A lone histidine lies among aromatic and aliphatic side chains on the strands of Imm1, an immunity protein from Micromonospora, with acidic residues scattered around them. This surface is the site for an 80-residue minibinder. Nothing here has been tested at the bench: the structures and every effect on binding are predictions.

Target sequence: MDVAWIATDPGSGDLASTETRSDVDGFMSRLQHLLSAGEGYTEVRRVEADYPLLTFSFRGGYAVMHLFESPDDCRLLPGDGGLPATKTVEVPVLGDDCTFSGDFVSSVTKATAAIAAFIDGAPAERLGEWVRL

Starting binder: MKKPIDFDVELVRSLMEEGRTKELTEKAKEIRDNLEESQLPEYEKFKDELREEIKKVKDEKLRKKMFIRGGSFVSLVPAR

The predicted pose of the binder on its target:
Amino acid sequence: MDVAWIATDPGSGDLASTETRSDVDGFMSRLQHLLSAGEGYTEVRRVEADYPLLTFSFRGGYAVMHLFESPDDCRLLPGDGGLPATKTVEVPVLGDDCTFSGDFVSSVTKATAAIAAFIDGAPAERLGEWVRL
Amino acid sequence: MKKPIDFDVELVRSLMEEGRTKELTEKAKEIRDNLEESQLPEYEKFKDELREEIKKVKDEKLRKKMFIRGGSFVSLVPAR
């Protein structure tokens, strides 16, 4: 299975301007380098179509995910319950830091498993009850 | 003393477009702290109008940024 993706550079934090195409192992290898760097942003889609497009933003052990079903349909994944709604995290998103409520924060471990399932063909609704924005 | 919520679609849209994420967060927290139950229908309408404004953005990369920044904004106002 081939995927198309962009990601921040683990060293500089700069977001790539062009997509990379690779097999799943190539993407997962880059994802591990981002995780080792402690923060990052990536977008991934299967090469057959521009959508769905899954985004993953993280810092430390906290992750936030969005799903685009189309250019005008953006969804936010509810959190895994690890943080209360009153807690906030800042994560890198497309070159900026954005703040999210703990209600929409998952652990990086759970988020990584969701990414793996997504690129292996799991339908988006299996990943969670997405909230349409 | 609580101030009335000002649902200014054009202000929030411009904060999203310009990437002024600190100001966007401050505005979201203002709504979070002051939103009364009687204003919930107005807030839902405000969110709908904001979504429609984002859809008008022709540049796909900017529109994606604005949707994600909108998600940040909405996440900070407690779900009802």

The binder lays helix 4 across the site, with Phe67 and Ile68 against the target's Phe68, while helices 2 and 3 touch the margins. Each step makes one mutation in the baseline, the best design so far.

Should the binder carry G71A, its predicted affinity holds steady. Gly71, in helix 4, only grazes the target's Leu76, Phe100 and Leu133. The added methyl brings target His66 just within reach, while binder Arg51 stops leaning on Leu133. There seems to be room for a small side chain, but a methyl earns nothing, and the baseline stands.

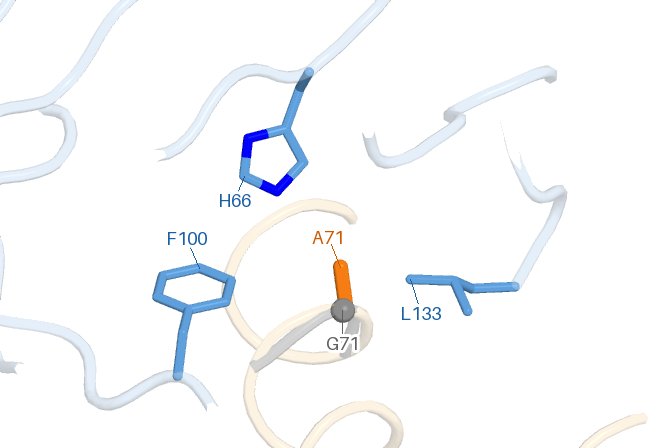
G71A near target His66, Phe100 and Leu133, with the old side chain gray, the new one orange and target residues blue. These views use one predicted model apiece and draw its polar contacts as dashes; some don't hold up in repeat predictions, and the text doesn't count them.

With T25S, the binder probably grips worse in the model. Thr25, in helix 2, rests against the target's Thr99, and serine hardly reaches it. The missing methyl is the likely cost, if there is one, so threonine stays.

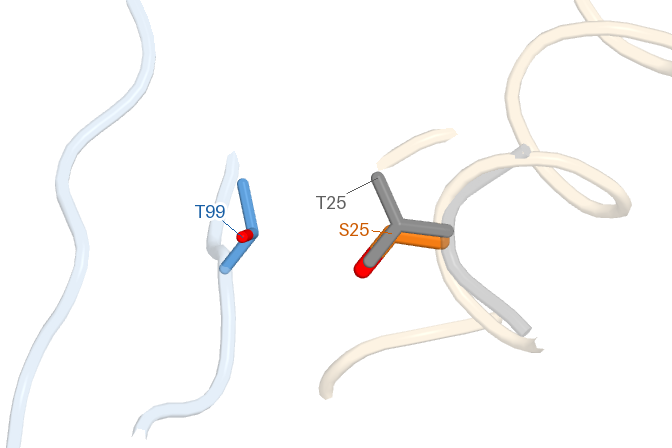
T25S beside target Thr99.

For R51E, binding is expected to stay level. Arg51, in helix 3, lies against the target's terminal Leu133 and hydrogen-bonds to its backbone. Glutamate trades that for a salt bridge to target Arg132, apparently an even exchange, and is not kept.

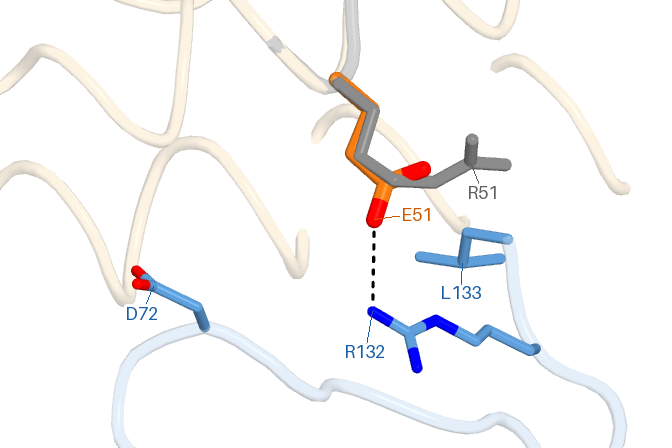
R51E with target Asp72, Arg132 and Leu133.

S72D makes the predicted affinity fall a long way. Ser72, in helix 4, sits against the target's Phe100 and hydrogen-bonds to the backbone of Thr99. Aspartate bonds to target Ser101 instead and touches Phe100 and Phe104, but the pose shifts, and binder Thr21 and Ser75 lose their bonds to the target backbone. A carboxylate is presumably hard to accommodate among these rings.

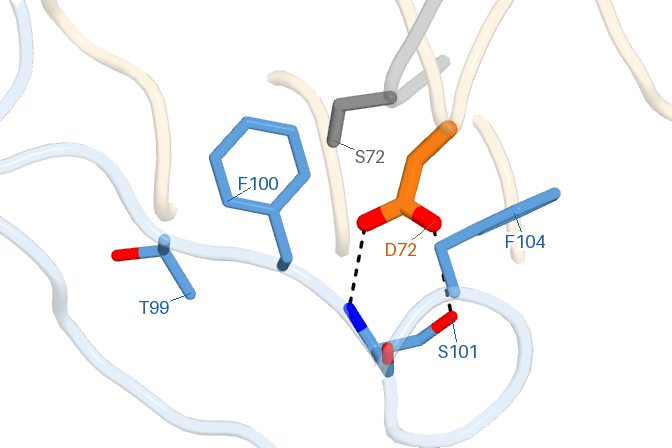
S72D with target Thr99, Phe100, Ser101 and Phe104, the old binder laid onto the new pose.

With S72Q, the modelled grip is worse. Glutamine keeps the bond to the target's Thr99 backbone and spreads over Cys98, Thr99 and Phe100. The extra contact does not account for a loss; my inference is that the space suits a short side chain, even when the longer one is neutral.

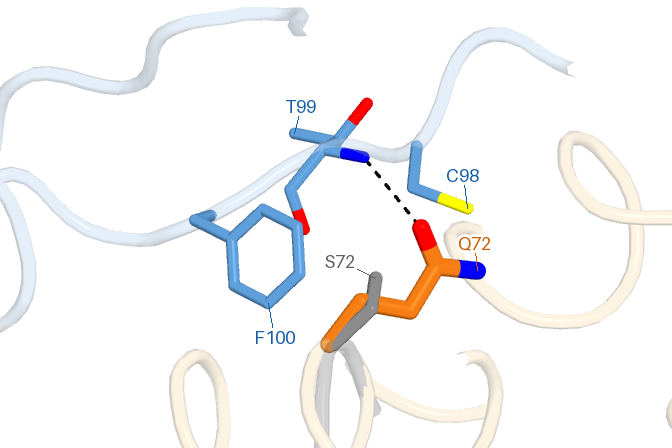
S72Q against target Cys98, Thr99 and Phe100.

Binding is expected to stay where it is with K65E. Lys65, in helix 4, lies against the target's Leu94, and glutamate does the same. In this baseline the contact seems to need only the aliphatic stem, whichever charge it ends in. Lysine is retained.

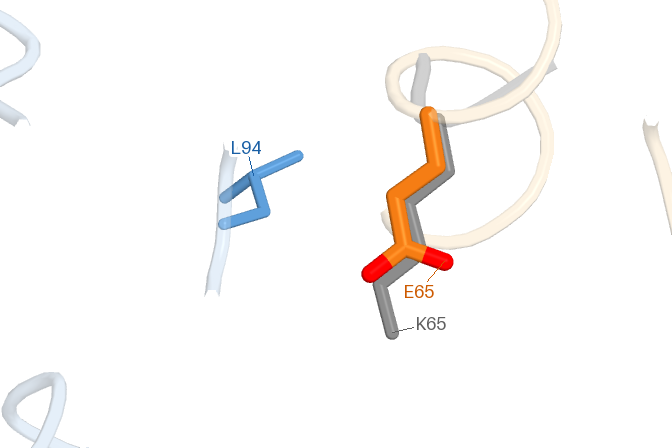
K65E next to target Leu94.

Should the binder carry R51Y, its computed affinity is about unchanged. Tyrosine keeps arginine's contact with the target's Leu133 but drops the backbone hydrogen bond. With a basic, an acidic and an aromatic residue faring alike, this position looks permissive, and arginine stays.

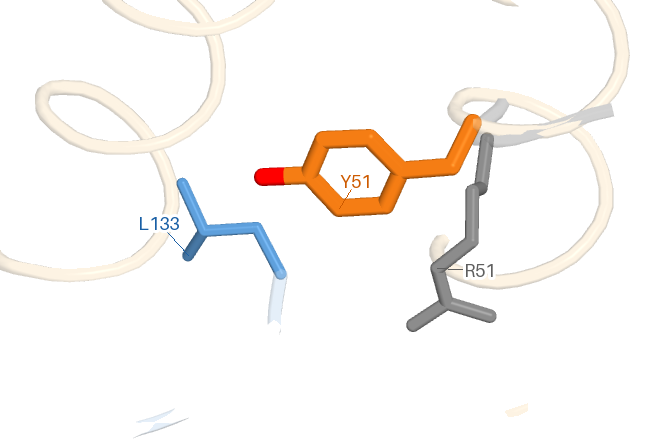
R51Y beside target Leu133.

With S72P, the binder is predicted to grip far worse. Proline loses serine's hydrogen bond and its contact with target Phe100, merely brushing Thr99 and Phe104. Binder Thr21 and Ser75 again lose their backbone bonds, and new salt bridges from binder Arg32 to target Asp103 and binder Lys65 to target Asp96 do not compensate. Proline has no amide hydrogen and probably distorts helix 4 where it must fit closely.

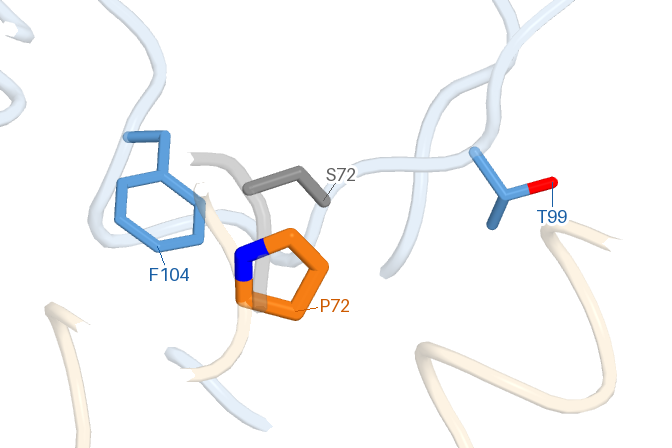
S72P with target Thr99 and Phe104, the old binder laid onto the new pose.

For R63E, binding is expected to drop sharply. Arg63, in helix 4, forms a salt bridge with the target's Asp72 and a hydrogen bond to the backbone of Pro71. The variant cannot be placed reliably, so its contacts are unknown. Glutamate can donate no such bond and would face a like charge, which suggests that arginine anchors the binder to this loop.

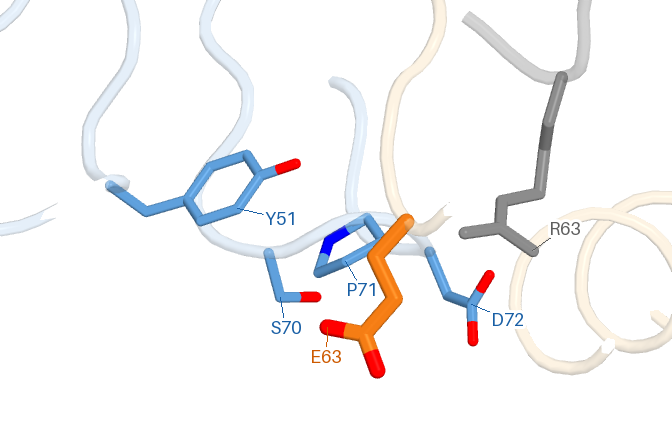
R63E near target Tyr51, Pro71 and Asp72, the variant laid onto the earlier design's pose.

Should the binder carry G71S, its predicted affinity rises. Where glycine hardly met the target, serine hydrogen-bonds to His66 and fits against Leu133. Since alanine gained nothing, the hydroxyl is the likely reason: it gives the histidine a polar partner while adding little bulk. This becomes the baseline.

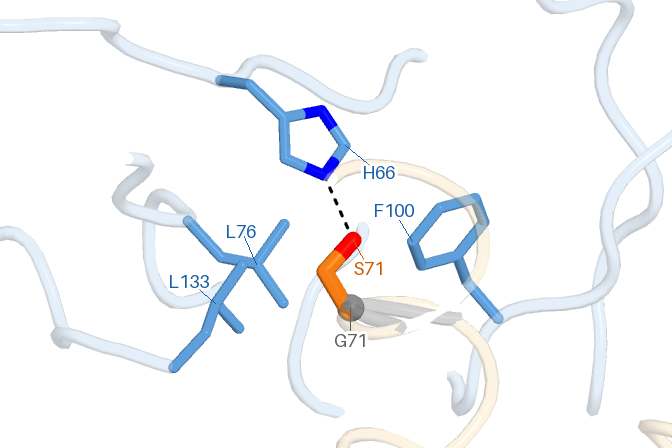
G71S with target His66, Leu76, Phe100 and Leu133.

With F67Y, the modelled grip is about the same. The binder's Phe67 ring lies against the target's Phe68, Asp72 and Cys74. Tyrosine preserves all of this and adds a hydrogen bond to Asp72, which may only replace bonds to water. Phenylalanine stays.

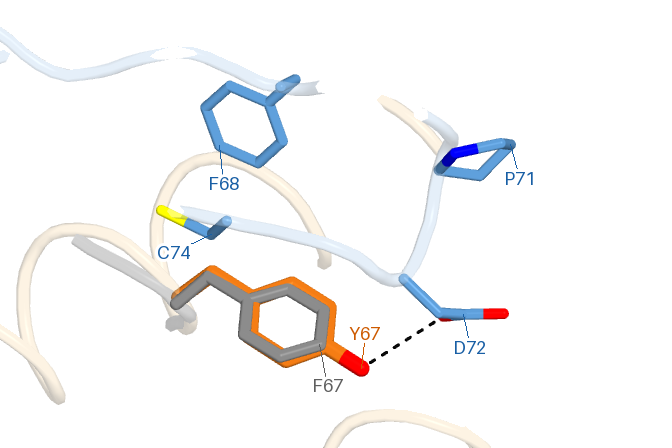
F67Y against target Phe68, Pro71, Asp72 and Cys74.

Binding is expected to remain level with K64R. Lys64, in helix 4, runs along the target's Phe68 and pairs with Glu43. Arginine does likewise, also touching target Leu53 and hydrogen-bonding to Tyr51. Either long, positive side chain seems to serve, and lysine is kept.

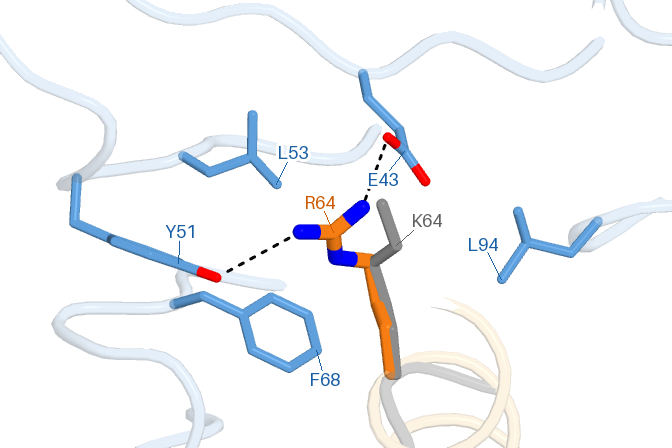
K64R among target Glu43, Tyr51, Leu53 and Phe68.

S71Q lowers the predicted affinity. Glutamine touches the target's His66, Leu76 and Leu133, but its hydrogen bond goes to the backbone of Cys74 instead of the histidine. It is probably too long to make serine's bond, and like glycine and alanine it leaves His66 without a partner from this position. Ser71 stays.

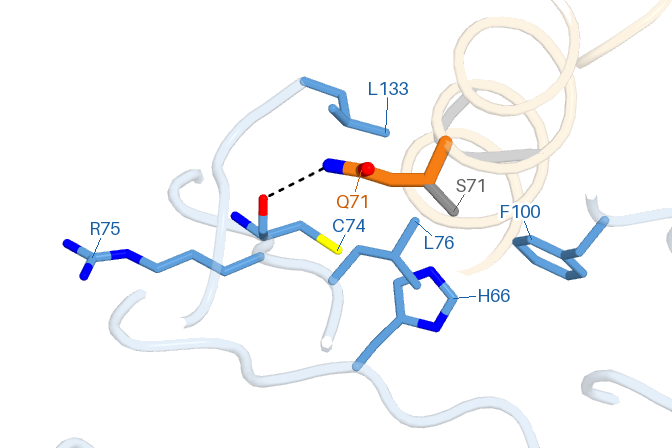
S71Q with target His66, Cys74, Leu76 and Leu133.

With E60D, the binder is predicted to grip much as before. Glu60, in helix 4, hydrogen-bonded to the target's Tyr51 in the starting design but only skims it in this baseline. The shorter aspartate makes no lasting contact, so little seems to have been at stake. The baseline is unchanged.

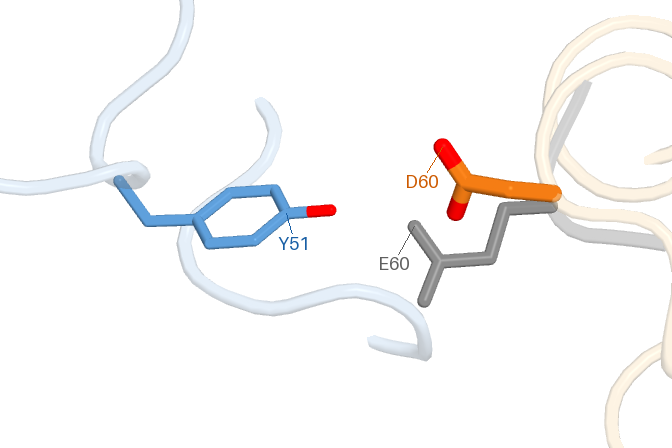
E60D near target Tyr51.

For R69E, binding is expected to increase. Arg69, in helix 4, forms a salt bridge with the target's Asp96, and glutamate puts a like charge there, which by itself should hurt. However, binder Lys65, one turn away, now lies against Asp96 and takes over the salt bridge, and binder Ser71 settles against target His66. The gain may come from this rearrangement, with Glu69 perhaps steadying Lys65 along the helix. R69E joins G71S in the baseline.

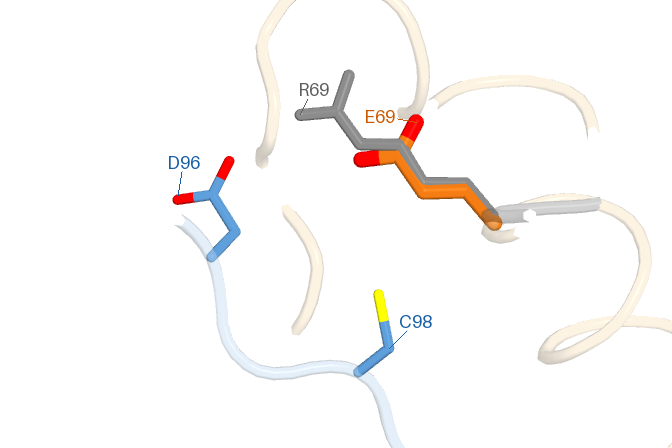
R69E near target Asp96 and Cys98.

Should the binder carry S72A, its computed affinity holds. Alanine stays against the target's Phe100 but gives up the bond to Thr99, and binder Ser71 eases off target His66. Set beside aspartate, glutamine and proline, this suggests that a small, helix-compatible residue matters more here than the hydroxyl. Serine is retained.

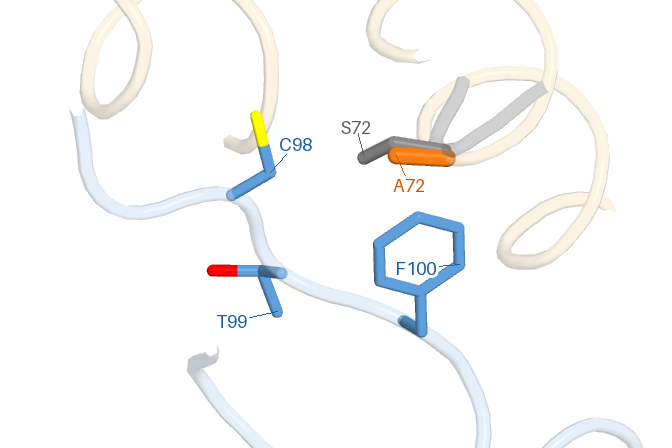
S72A with target Cys98, Thr99 and Phe100.

With K55E, the modelled grip is about the same. Lys55, in helix 3, touches the target's Asp72 without forming a salt bridge, and glutamate keeps the contact despite the like charge. Binder Arg63 seems to be the partner that matters for this aspartate. Lysine stays.

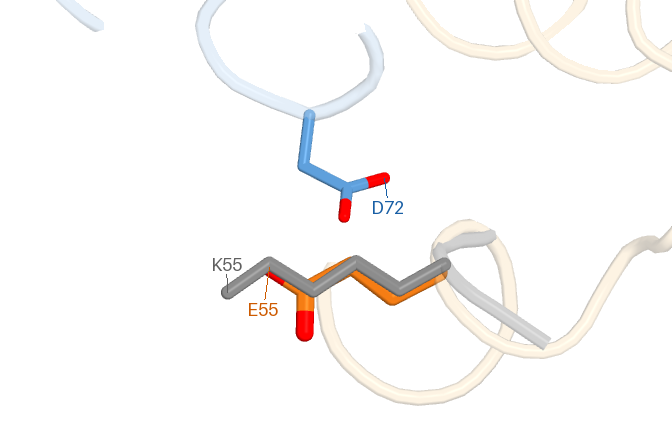
K55E beside target Asp72.

Binding is expected to stay level with K61R. Lys61, in helix 4, rests on the target's Leu94, and arginine extends the contact to Leu15. That additional touch on a loop apparently adds little, and the mutation is not kept.

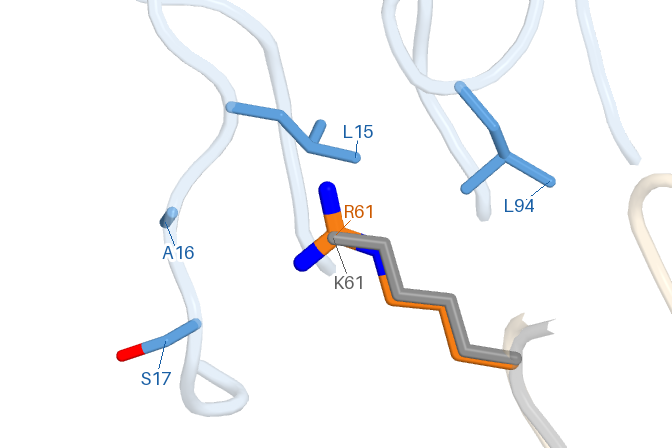
K61R with target Leu15, Ala16, Ser17 and Leu94.

Should the binder carry S75L, its predicted affinity falls. Ser75, in helix 4, hydrogen-bonds to the backbone of the target's Ser101 and sits against Phe104. Leucine holds no stable contact, and the pose shifts: binder Thr21 leaves the backbone of target Asp97 and, along with Thr25, bonds to that of Thr99, while binder Ser71 draws back from target His66. Leucine lacks the hydroxyl and is probably too bulky for the original fit, so serine stays.

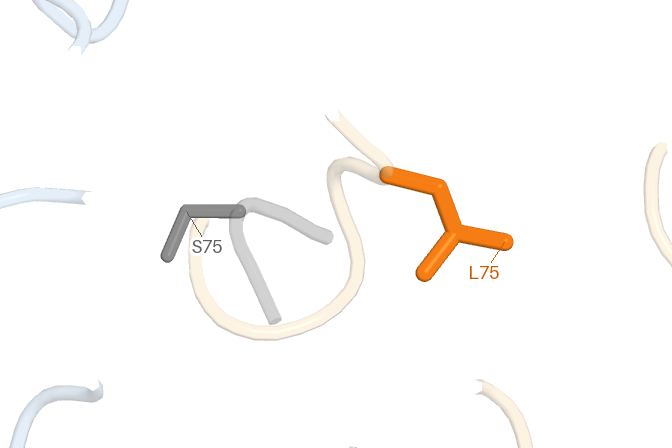
S75L, with the old binder laid onto the new pose and no target residue close enough to be drawn.

The best design is therefore R69E+G71S. It is predicted to bind far better than the starting binder, and its interface is modelled with confidence.

Final binder: MKKPIDFDVELVRSLMEEGRTKELTEKAKEIRDNLEESQLPEYEKFKDELREEIKKVKDEKLRKKMFIEGSSFVSLVPAR

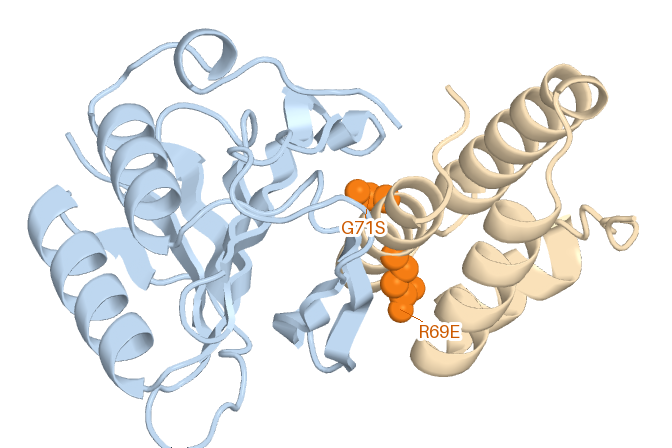
The final complex, target pale blue and binder pale orange, with the side chains that differ from the start as orange spheres.

What the predictions favor against Imm1 is a helix lying close to the strands, with small side chains where it comes nearest. Binder position 71 does best with serine, which bonds to target His66. Position 72 takes serine or alanine against target Phe100, and position 75 prefers serine, bonded to the backbone of target Ser101. Beside them, a ring at binder position 67, phenylalanine or tyrosine, covers target Phe68 and Cys74 together with the neighbouring Ile68, which was never varied.

Around this core, the models favor binder Arg63 facing target Asp72, and accept lysine or arginine at 64 for target Glu43. Target Asp96 is better served by binder Lys65 with Glu69 than by Arg69, so the earlier indifference to charge at 65 may not carry over. Threonine is probably preferable to serine at 25, while binder positions 51, 55, 60 and 61 tolerate the changes tried. The things to avoid are an acid at 63, aspartate or proline at 72, and long or bulky side chains at 71, 72 and 75.